# Editing a minibinder against a Paraburkholderia IS4 family transposase

The target is an IS4 family transposase from Paraburkholderia.

Target sequence: SWRIFWLTMISRCAPQAPAEAAFTSTEMDLLERLVPDLPAAAQAPPLLRNLIKVARLGGYLARASDAPPGNTVTWRGMQRLTDIQLGYELALNRSG

Starting binder: SEEERFDDHMDFQRDFLKRLAKVVKASGGSRDSATDKRVRKAAKEAAKEFKRRFKDSDRREAIVANLEQLAEAVIKGTFDFDEFERLA

Predicted complex (target, then binder):
């Protein structure tokens, strides 16, 4: 979808853009909890760092020799993050 | 909500890119200085419009910076309009 294209394109064309331009605060918090940084990715700008975490949820291996994540693994990762966020929010809305 | 404002910001950026696509197509895909000037002008106008329309946005500076960076990517020829049009 449009969001996946925008995420992959902005990470190439505007790598120093703030992560807040590309991700909600909830998404970033969940990614931080779900996906530990790999050594190479830890030094990436915040936007790219979060995009790599999304892609890893979708199956991106993030080996040193790998090309940047493509749209397919990023889309899969975003679908998974969306489902996780829904579950997280439903759990928060349970009272008593 | 943050998600609603975020979606509005994304829609604005998508509309901006649609405008840039038209500018580039009108030039026949040619990267010349006149087309570059039109792209930069569109980015400056879009930045002003974004600031007026979303004056209370906590993402205002980030989005303005991104509009400018997208315009420069278009000028450099690193933006993939064919993929954008398939997905938009």
């Amino acid at each position: 979808s449009w969001r996946i294209f925008w995420l992959t394109m902005i990470s190439r064309c505007a790598p120093q853009a703030p992560a807040e331009a590309a991700f909600t605060s909830t998404e970033m918090d969940l990614l931080e909890r779900l996906v530990p940084d790999l050594p190479a990715a830890a030094q990436a700008p915040p936007l790219l760092r979060n995009l790599i975490k999304v892609a890893r949820l979708g199956g991106y291996l993030a080996r040193a020799s790998d090309a940047p994540p493509g749209n397919t693994v990023t889309w899969r990762g975003m679908q998974r993050l969306t489902d996780i966020q829904l579950g997280y929010e439903l759990a928060l809305n349970r009272s008593g | 909500s943050e998600e609603e404002r975020f979606d509005d910001h994304m829609d604005f950026q998508r509309d901006f890119l649609k405008r840039l696509a038209k500018v580039v197509k009108a030039s026949g895909g040619s990267r010349d200085s006149a087309t570059d000037k039109r792209v930069r002008k569109a980015a400056k106008e879009a930045a002003k419009e974004f600031k007026r329309r979303f004056k209370d946005s906590d993402r205002r500076e980030a989005i303005v910076a991104n509009l400018e960076q997208l315009a420069e990517a278009v000028i450099k020829g690193t933006f993939d309009f064919d993929e954008f049009e398939r997905l938009a």

All structures and binding effects here come from computation, and none has been measured.

## E2Q and L87E

Binder E2 lies against target T24 and hydrogen bonds to S25, while binder L87 rests on target F5. Making them glutamine and glutamate is predicted to leave binding about the same, so the starting design remains the incumbent.

Q2 only grazes target S25, E87 still meets F5, and binder E83 gains a salt bridge to target R12. That bridge may offset the lost hydrogen bonds.

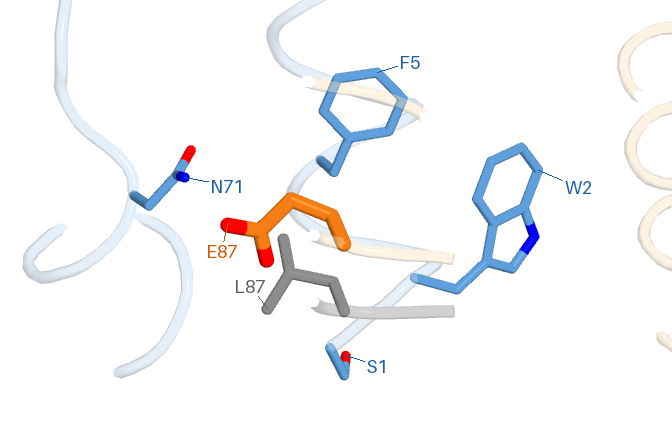
L87E near target W2 and F5, with the old side chain gray, the new one orange and target residues blue. Only one of the repeated predictions is pictured each time, with dashes for its possible hydrogen bonds; the text counts only contacts that most of the models share.

## L17F and N66T

In the binder, L17 on helix 1 touches target W2, and N66 on helix 3 touches target I10. The mutant is predicted to bind better and becomes the incumbent.

F17 now meets target W6 and T66 meets target A17, while binder L70 leaves target M9. Pairing a phenyl ring with tryptophan could explain the gain, though neither edit is tested alone.

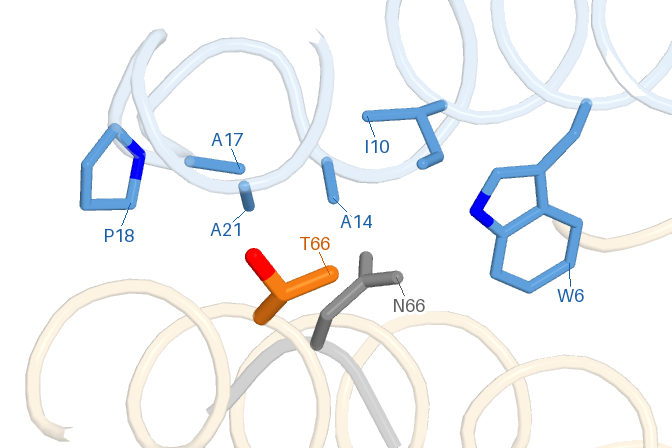
N66T among target I10, A14, A17 and P18.

## M10A and R14M

Binder M10 and R14 cover target W6 and W2, respectively. Replacing them with alanine and methionine is expected to reduce affinity, and the incumbent stays.

The mutant cannot be placed reliably on the target, so its contacts are unknown. Alanine plausibly leaves a gap over target W6, but the loss of arginine may also matter.

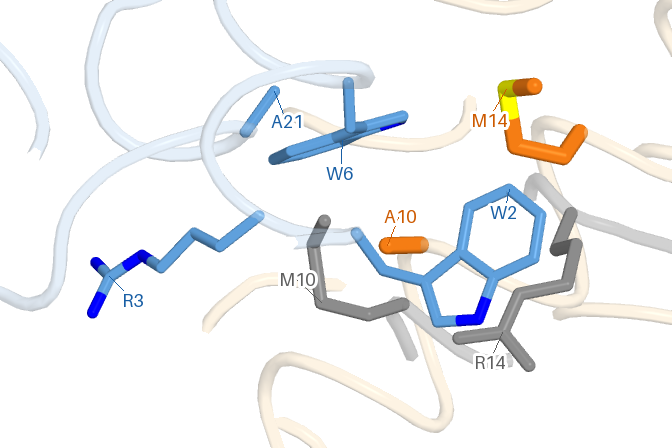
M10A and R14M beside target W2, R3 and W6.

## F84I

This edit removes a ring on binder helix 4 that contacts target W2 and F5. Predicted binding hardly moves, and F84 is retained.

Isoleucine keeps target F5 and trades W2 for M9. This patch seems to accept an aliphatic side chain about as well as an aromatic one.

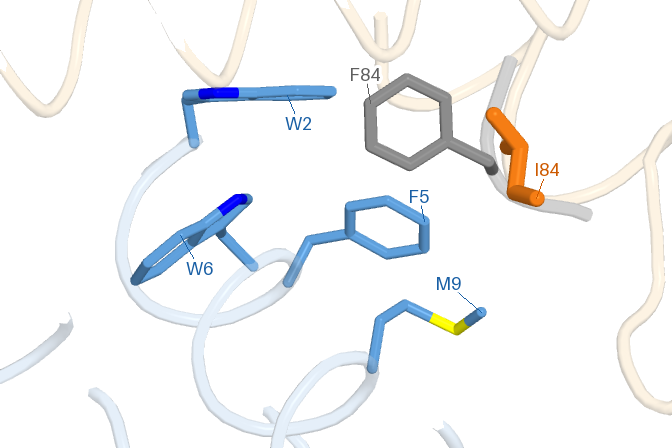
F84I facing target W2, F5, W6 and M9.

## F17Y and I63V

Binder F17, against target W6, gains a hydroxyl, and binder I63, against target A21, loses a carbon. The mutant performs on a par with the incumbent in silico and is set aside.

Y17 reaches both target W2 and W6, but V63 only brushes A21. Binder T66 also leaves target A17, and binder Q69 loses a hydrogen bond to the target Q16 backbone. Gains on helix 1 may cancel losses on helix 3.

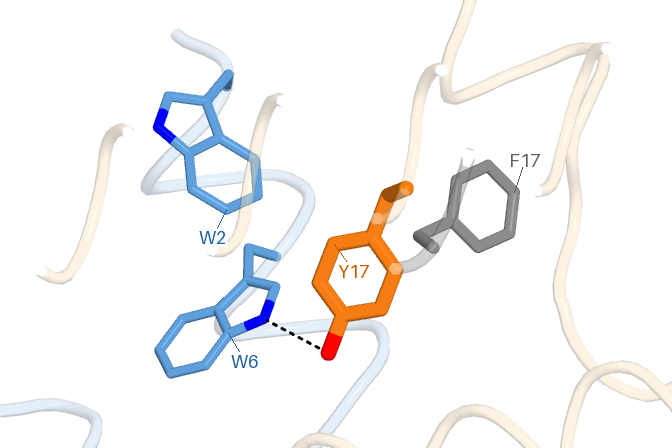
F17Y next to target W2 and W6.

## F6L

Binder F6 spreads across target R3, A22, F23 and T24. Substituting leucine is predicted to strengthen binding greatly, giving a new incumbent.

L6 touches only target A22 and F23. Nearby, binder E2 settles against target T24 and S25 and binder M10 reaches target R3, although helix 3 loses contacts at target Q16 and P18. This single edit earns the credit, perhaps because a smaller side chain lets helix 1 seat more comfortably. A residue that touches a lot of the target can still be worth changing.

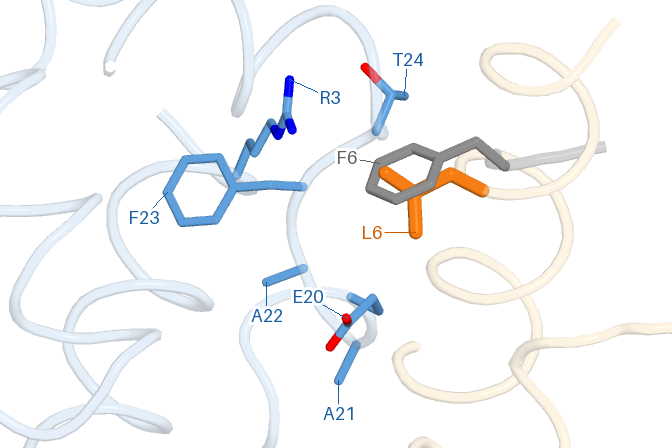
F6L beside target R3, A22, F23 and T24.

## M10F and L87N

Binder M10 now contacts target R3 and W6, and binder L87 still sits on target F5. With phenylalanine and asparagine in their places, the mutant far outperforms the incumbent in silico and replaces it.

F10 keeps target R3 and W6 and adds L7 and A22, while N87 stays on F5. Binder Q13 gains a hydrogen bond to target W6, and binder Q69 recovers its bond to target Q16. The ring probably fills a hydrophobic hollow, taking over target A22 from binder L6, but N87 may share the credit.

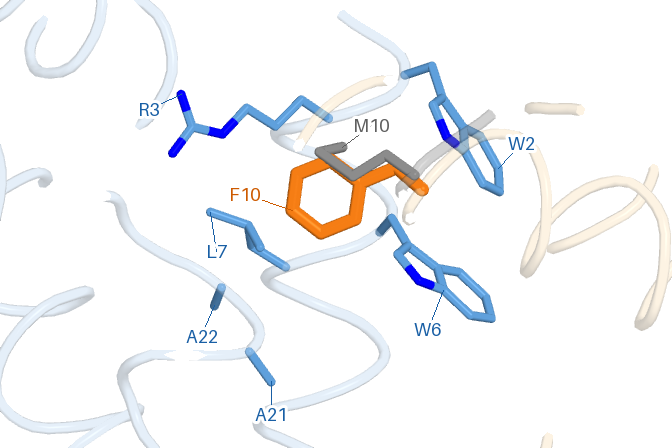
M10F among target R3, W6, L7 and A22.

## R38A and I63V

Binder R38, on helix 2, has no lasting contact with the target, whereas binder I63 touches target A21. Shortening both is expected to leave affinity much as it is, and neither edit is kept.

A38 also stays clear, V63 holds target A21, and binder L6 regains target A22. Valine appears large enough for this spot.

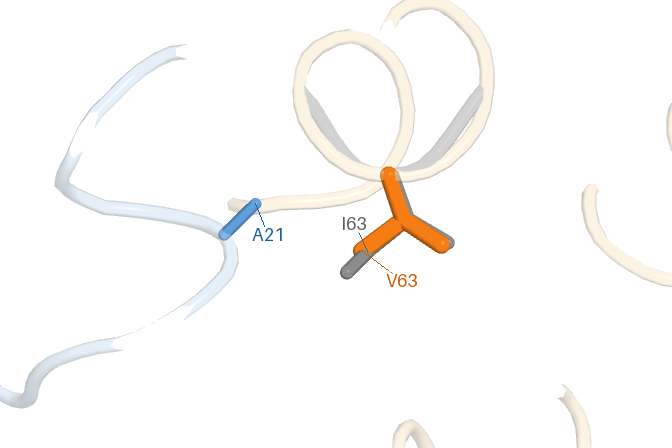
I63V opposite target A21.

## D36K and I63V

The same trim opposite target A21 now accompanies a charge reversal at binder D36, another helix 2 residue without a steady target partner. No real change in binding is predicted, so the incumbent stands.

V63 again keeps its contact, and K36 finds none. Binder E3 is no longer close to the like-charged target E89, with no evident benefit.

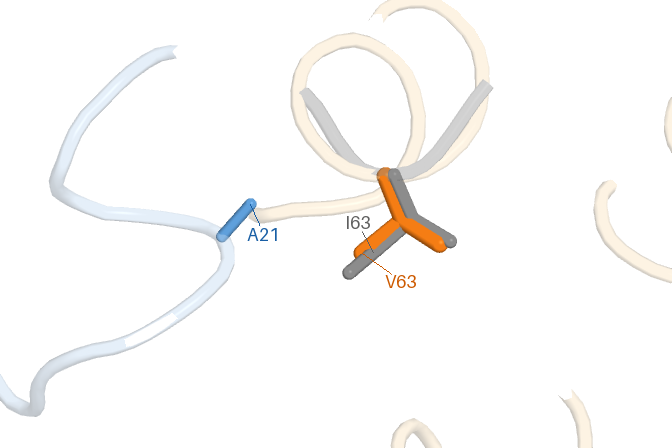
I63V, made alongside D36K, next to target A21.

## K51R and I75V

Neither binder K51 on helix 2 nor I75 on helix 3 consistently touches the target. These conservative edits come out roughly neutral for predicted binding and are dropped.

The new side chains also stay off the target, which likely explains the result.

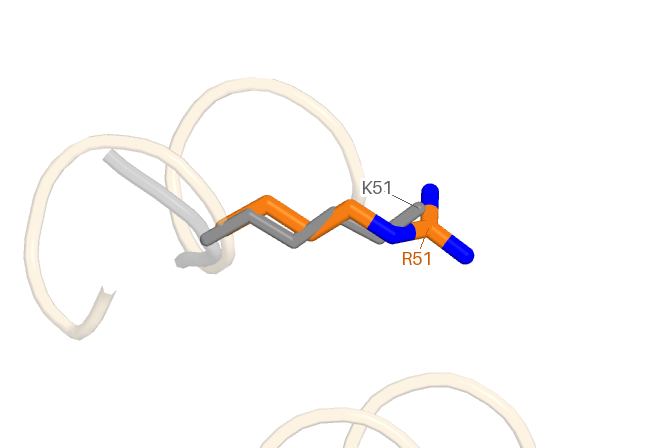
K51R, with no target residue near enough to draw.

## R14K and R59K

Binder R14 leans on target W2, and R59, in a binder loop, hydrogen bonds to the backbone of target E20 and F23. The double lysine mutant is predicted to bind about as well as the incumbent, which keeps its arginines.

Both lysines preserve those contacts. Like arginine, lysine offers a long aliphatic stem and a positively charged hydrogen bond donor, which seems sufficient here.

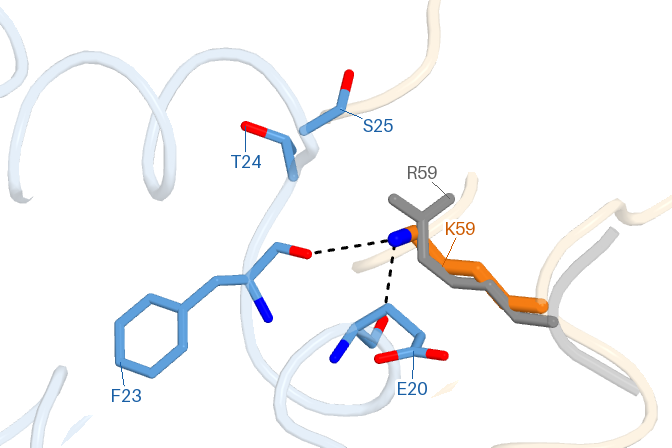
R59K near target E20 and F23.

## Q13Y and A62H

Binder Q13 lies against target W6 and hydrogen bonds to it, while binder A62 nestles against target P18 and A21. Putting rings at both positions is predicted to weaken binding sharply, and the mutant is discarded.

Y13 touches target W6 without the hydrogen bond, and H62 keeps only P18. Binder F10 loses target L7, binder I63 loses target A21, and binder R59 loses its bond to target F23. Such scattered losses suggest that added bulk wedges the surfaces apart.

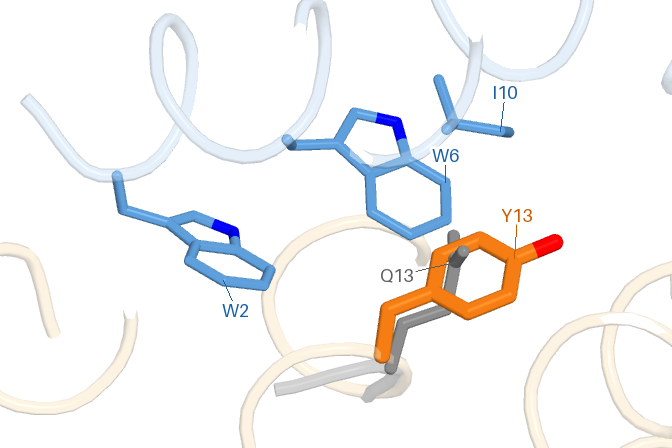
Q13Y beside target W2, W6 and I10.

## R14Q and A73L

This mutant shortens binder R14, which covers target W2, and enlarges binder A73, which touches target C13. It underperforms badly in silico, leaving the incumbent in place.

Both new residues keep their partners, but binder F10, F17 and T66 lose target L7, W6 and I10, respectively, as T66 shifts to W6. Leucine may be too large for the space at target C13, though Q14 could contribute.

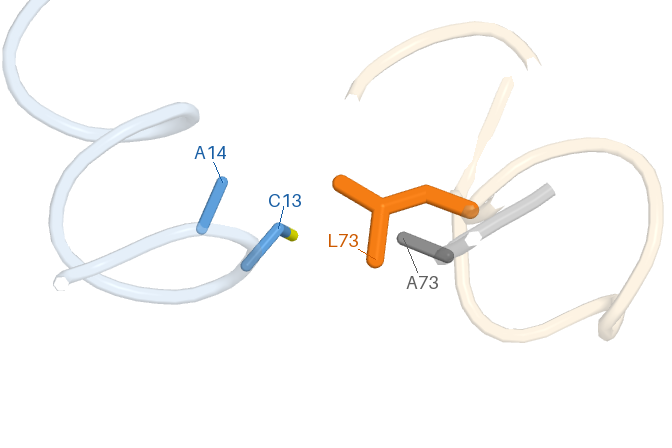
A73L facing target C13 and A14.

## T66V and N87L

Binder T66 contacts target I10 and A17, and binder N87 contacts target F5. Making both hydrophobic, which restores the original L87, is predicted to diminish binding. The polar pair stays.

V66 keeps only target I10, and L87 still meets F5. Binder Q69 loses target Q16, hydrogen bond included, and binder F10 loses target L7. At least one of the polar residues may help align the interface.

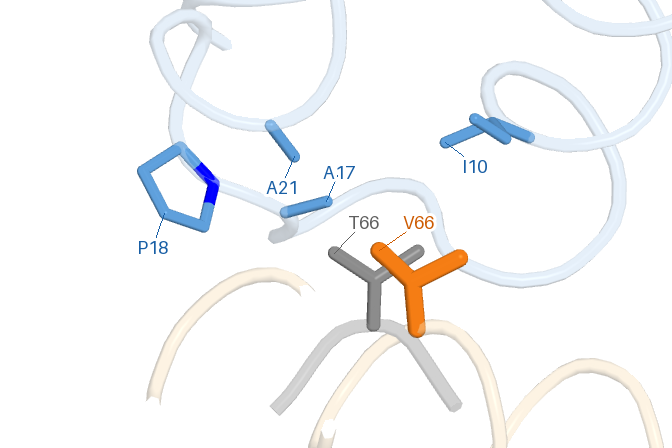
T66V among target I10, A17, P18 and A21.

## R14W

Here tryptophan replaces the binder arginine lying against target W2. The edit is expected to reduce affinity severely and is not adopted.

W14 contacts target W2 and F5. However, binder F10 shifts from target L7 and A22 to W2, and binder Q13 loses its hydrogen bond to target W6. The rigid ring apparently gains its own contact at the expense of more valuable ones nearby.

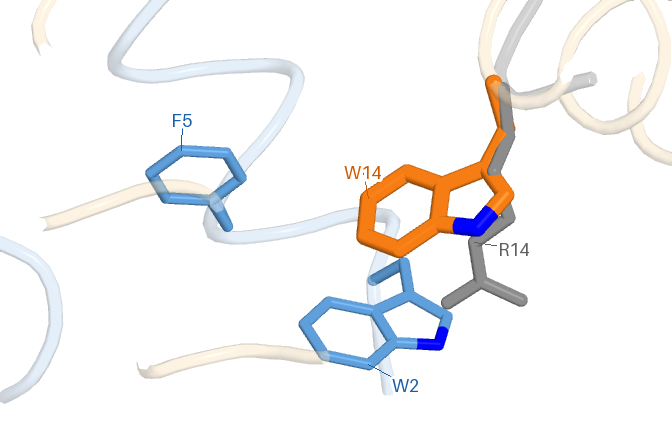
R14W next to target W2 and F5.

## R59K

Binder R59, which bonds to the backbone of target E20 and F23, now becomes lysine on its own. Predicted affinity is essentially unchanged, as is the incumbent.

K59 bonds to the same backbone, supporting the idea that either positively charged donor serves.

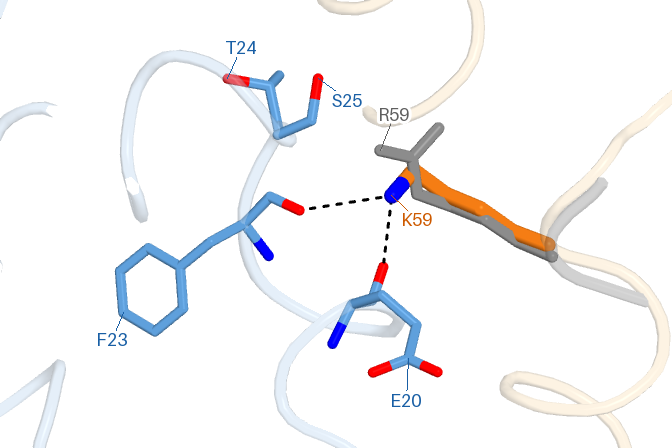
R59K alone, near target E20, F23, T24 and S25.

## L6M and A73D

Binder L6 touches target F23, and binder A73 sits against target C13. With methionine and aspartate there, the mutant is predicted to bind far worse and is rejected.

No dependable bound arrangement emerges, so contacts cannot explain the drop. Burying a charge against target C13 is a plausible cost, but the effect of M6 cannot be separated from it.

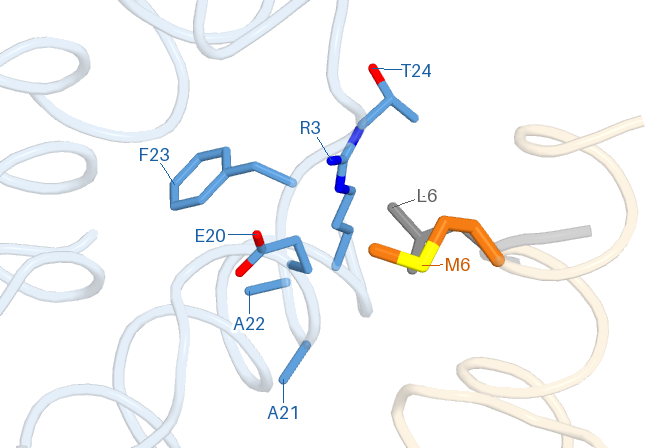
L6M near target R3, A22, F23 and T24.

## E2H and F84R

Binder E2 touches target T24 and hydrogen bonds to S25, while binder F84 lies among target W2, F5 and W6. Histidine and arginine at these positions are predicted to diminish binding drastically, so the incumbent holds.

The modelled complex is too uncertain to show contacts. Earlier mutants tolerate glutamine at binder position 2 and isoleucine at 84, so suspicion falls on placing a charge in the aromatic patch, without clearing H2.

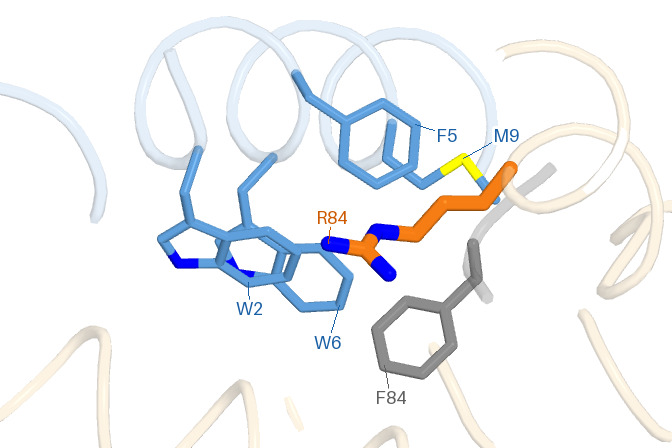
F84R overlaid on the incumbent's bound position, near target W2, F5, W6 and M9.

## R59L and F79Y

Both edits fall in binder loops, where R59 bonds to the backbone of target E20 and F23, and F79 contacts target W6, M9 and C13. A large loss of affinity is expected, and neither edit carries forward.

L59 touches target E20, but its side chain cannot donate hydrogen bonds. Y79 keeps target M9 and exchanges W6 and C13 for F5. Binder E3 also loses its bond to target Q85, and binder F10 leaves target L7. The missing backbone bonds, a poorly accommodated hydroxyl, or both could be responsible.

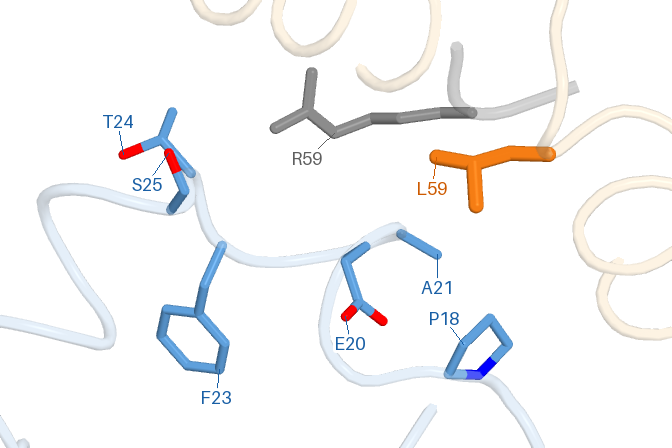
R59L beside target E20, A21 and F23.

## The final design

The best design is the M10F and L87N mutant, which also carries F6L, L17F and N66T. It is predicted to bind far better than the starting binder, with a confidently modelled interface.

Final binder: SEEERLDDHFDFQRDFFKRLAKVVKASGGSRDSATDKRVRKAAKEAAKEFKRRFKDSDRREAIVATLEQLAEAVIKGTFDFDEFERNA

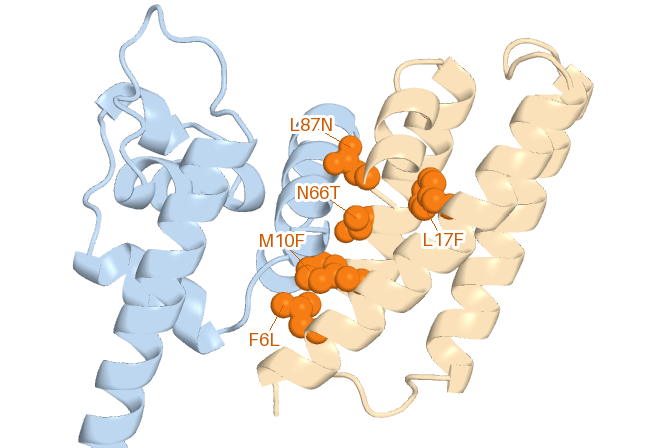
The final complex, with the target pale blue, the binder pale orange and side chains that differ from the start as orange spheres.

## What this target wants from a binder

The predictions favor well-fitted hydrophobic cover for the target helix from W2 to C13, especially W6. Binder F10, F17, L70, F79 and F84 provide it, with isoleucine tolerated at 84 and apparently tyrosine at 17. At binder position 6, opposite target F23, leucine is strongly favored over phenylalanine.

Around that core, the favored design makes hydrogen bonds from binder Q13 to target W6, from binder Q69 to the target Q16 backbone, and from arginine or lysine at binder 59 to the target E20 and F23 backbone. Arginine or lysine also suits binder position 14, over target W2. The polar binder pair T66 and N87 is preferred to valine and leucine, while the helix 2 edits seem to matter little.

The clearest thing to avoid is tryptophan at binder position 14. Paired edits also argue, less directly, against enlarging binder A62 or A73, putting a charge at 73 or 84, or shrinking 10 to alanine. Every F10 mutant with weaker predicted binding and interpretable contacts loses the contact between that ring and target L7, so the predictions favor edits that leave it seated.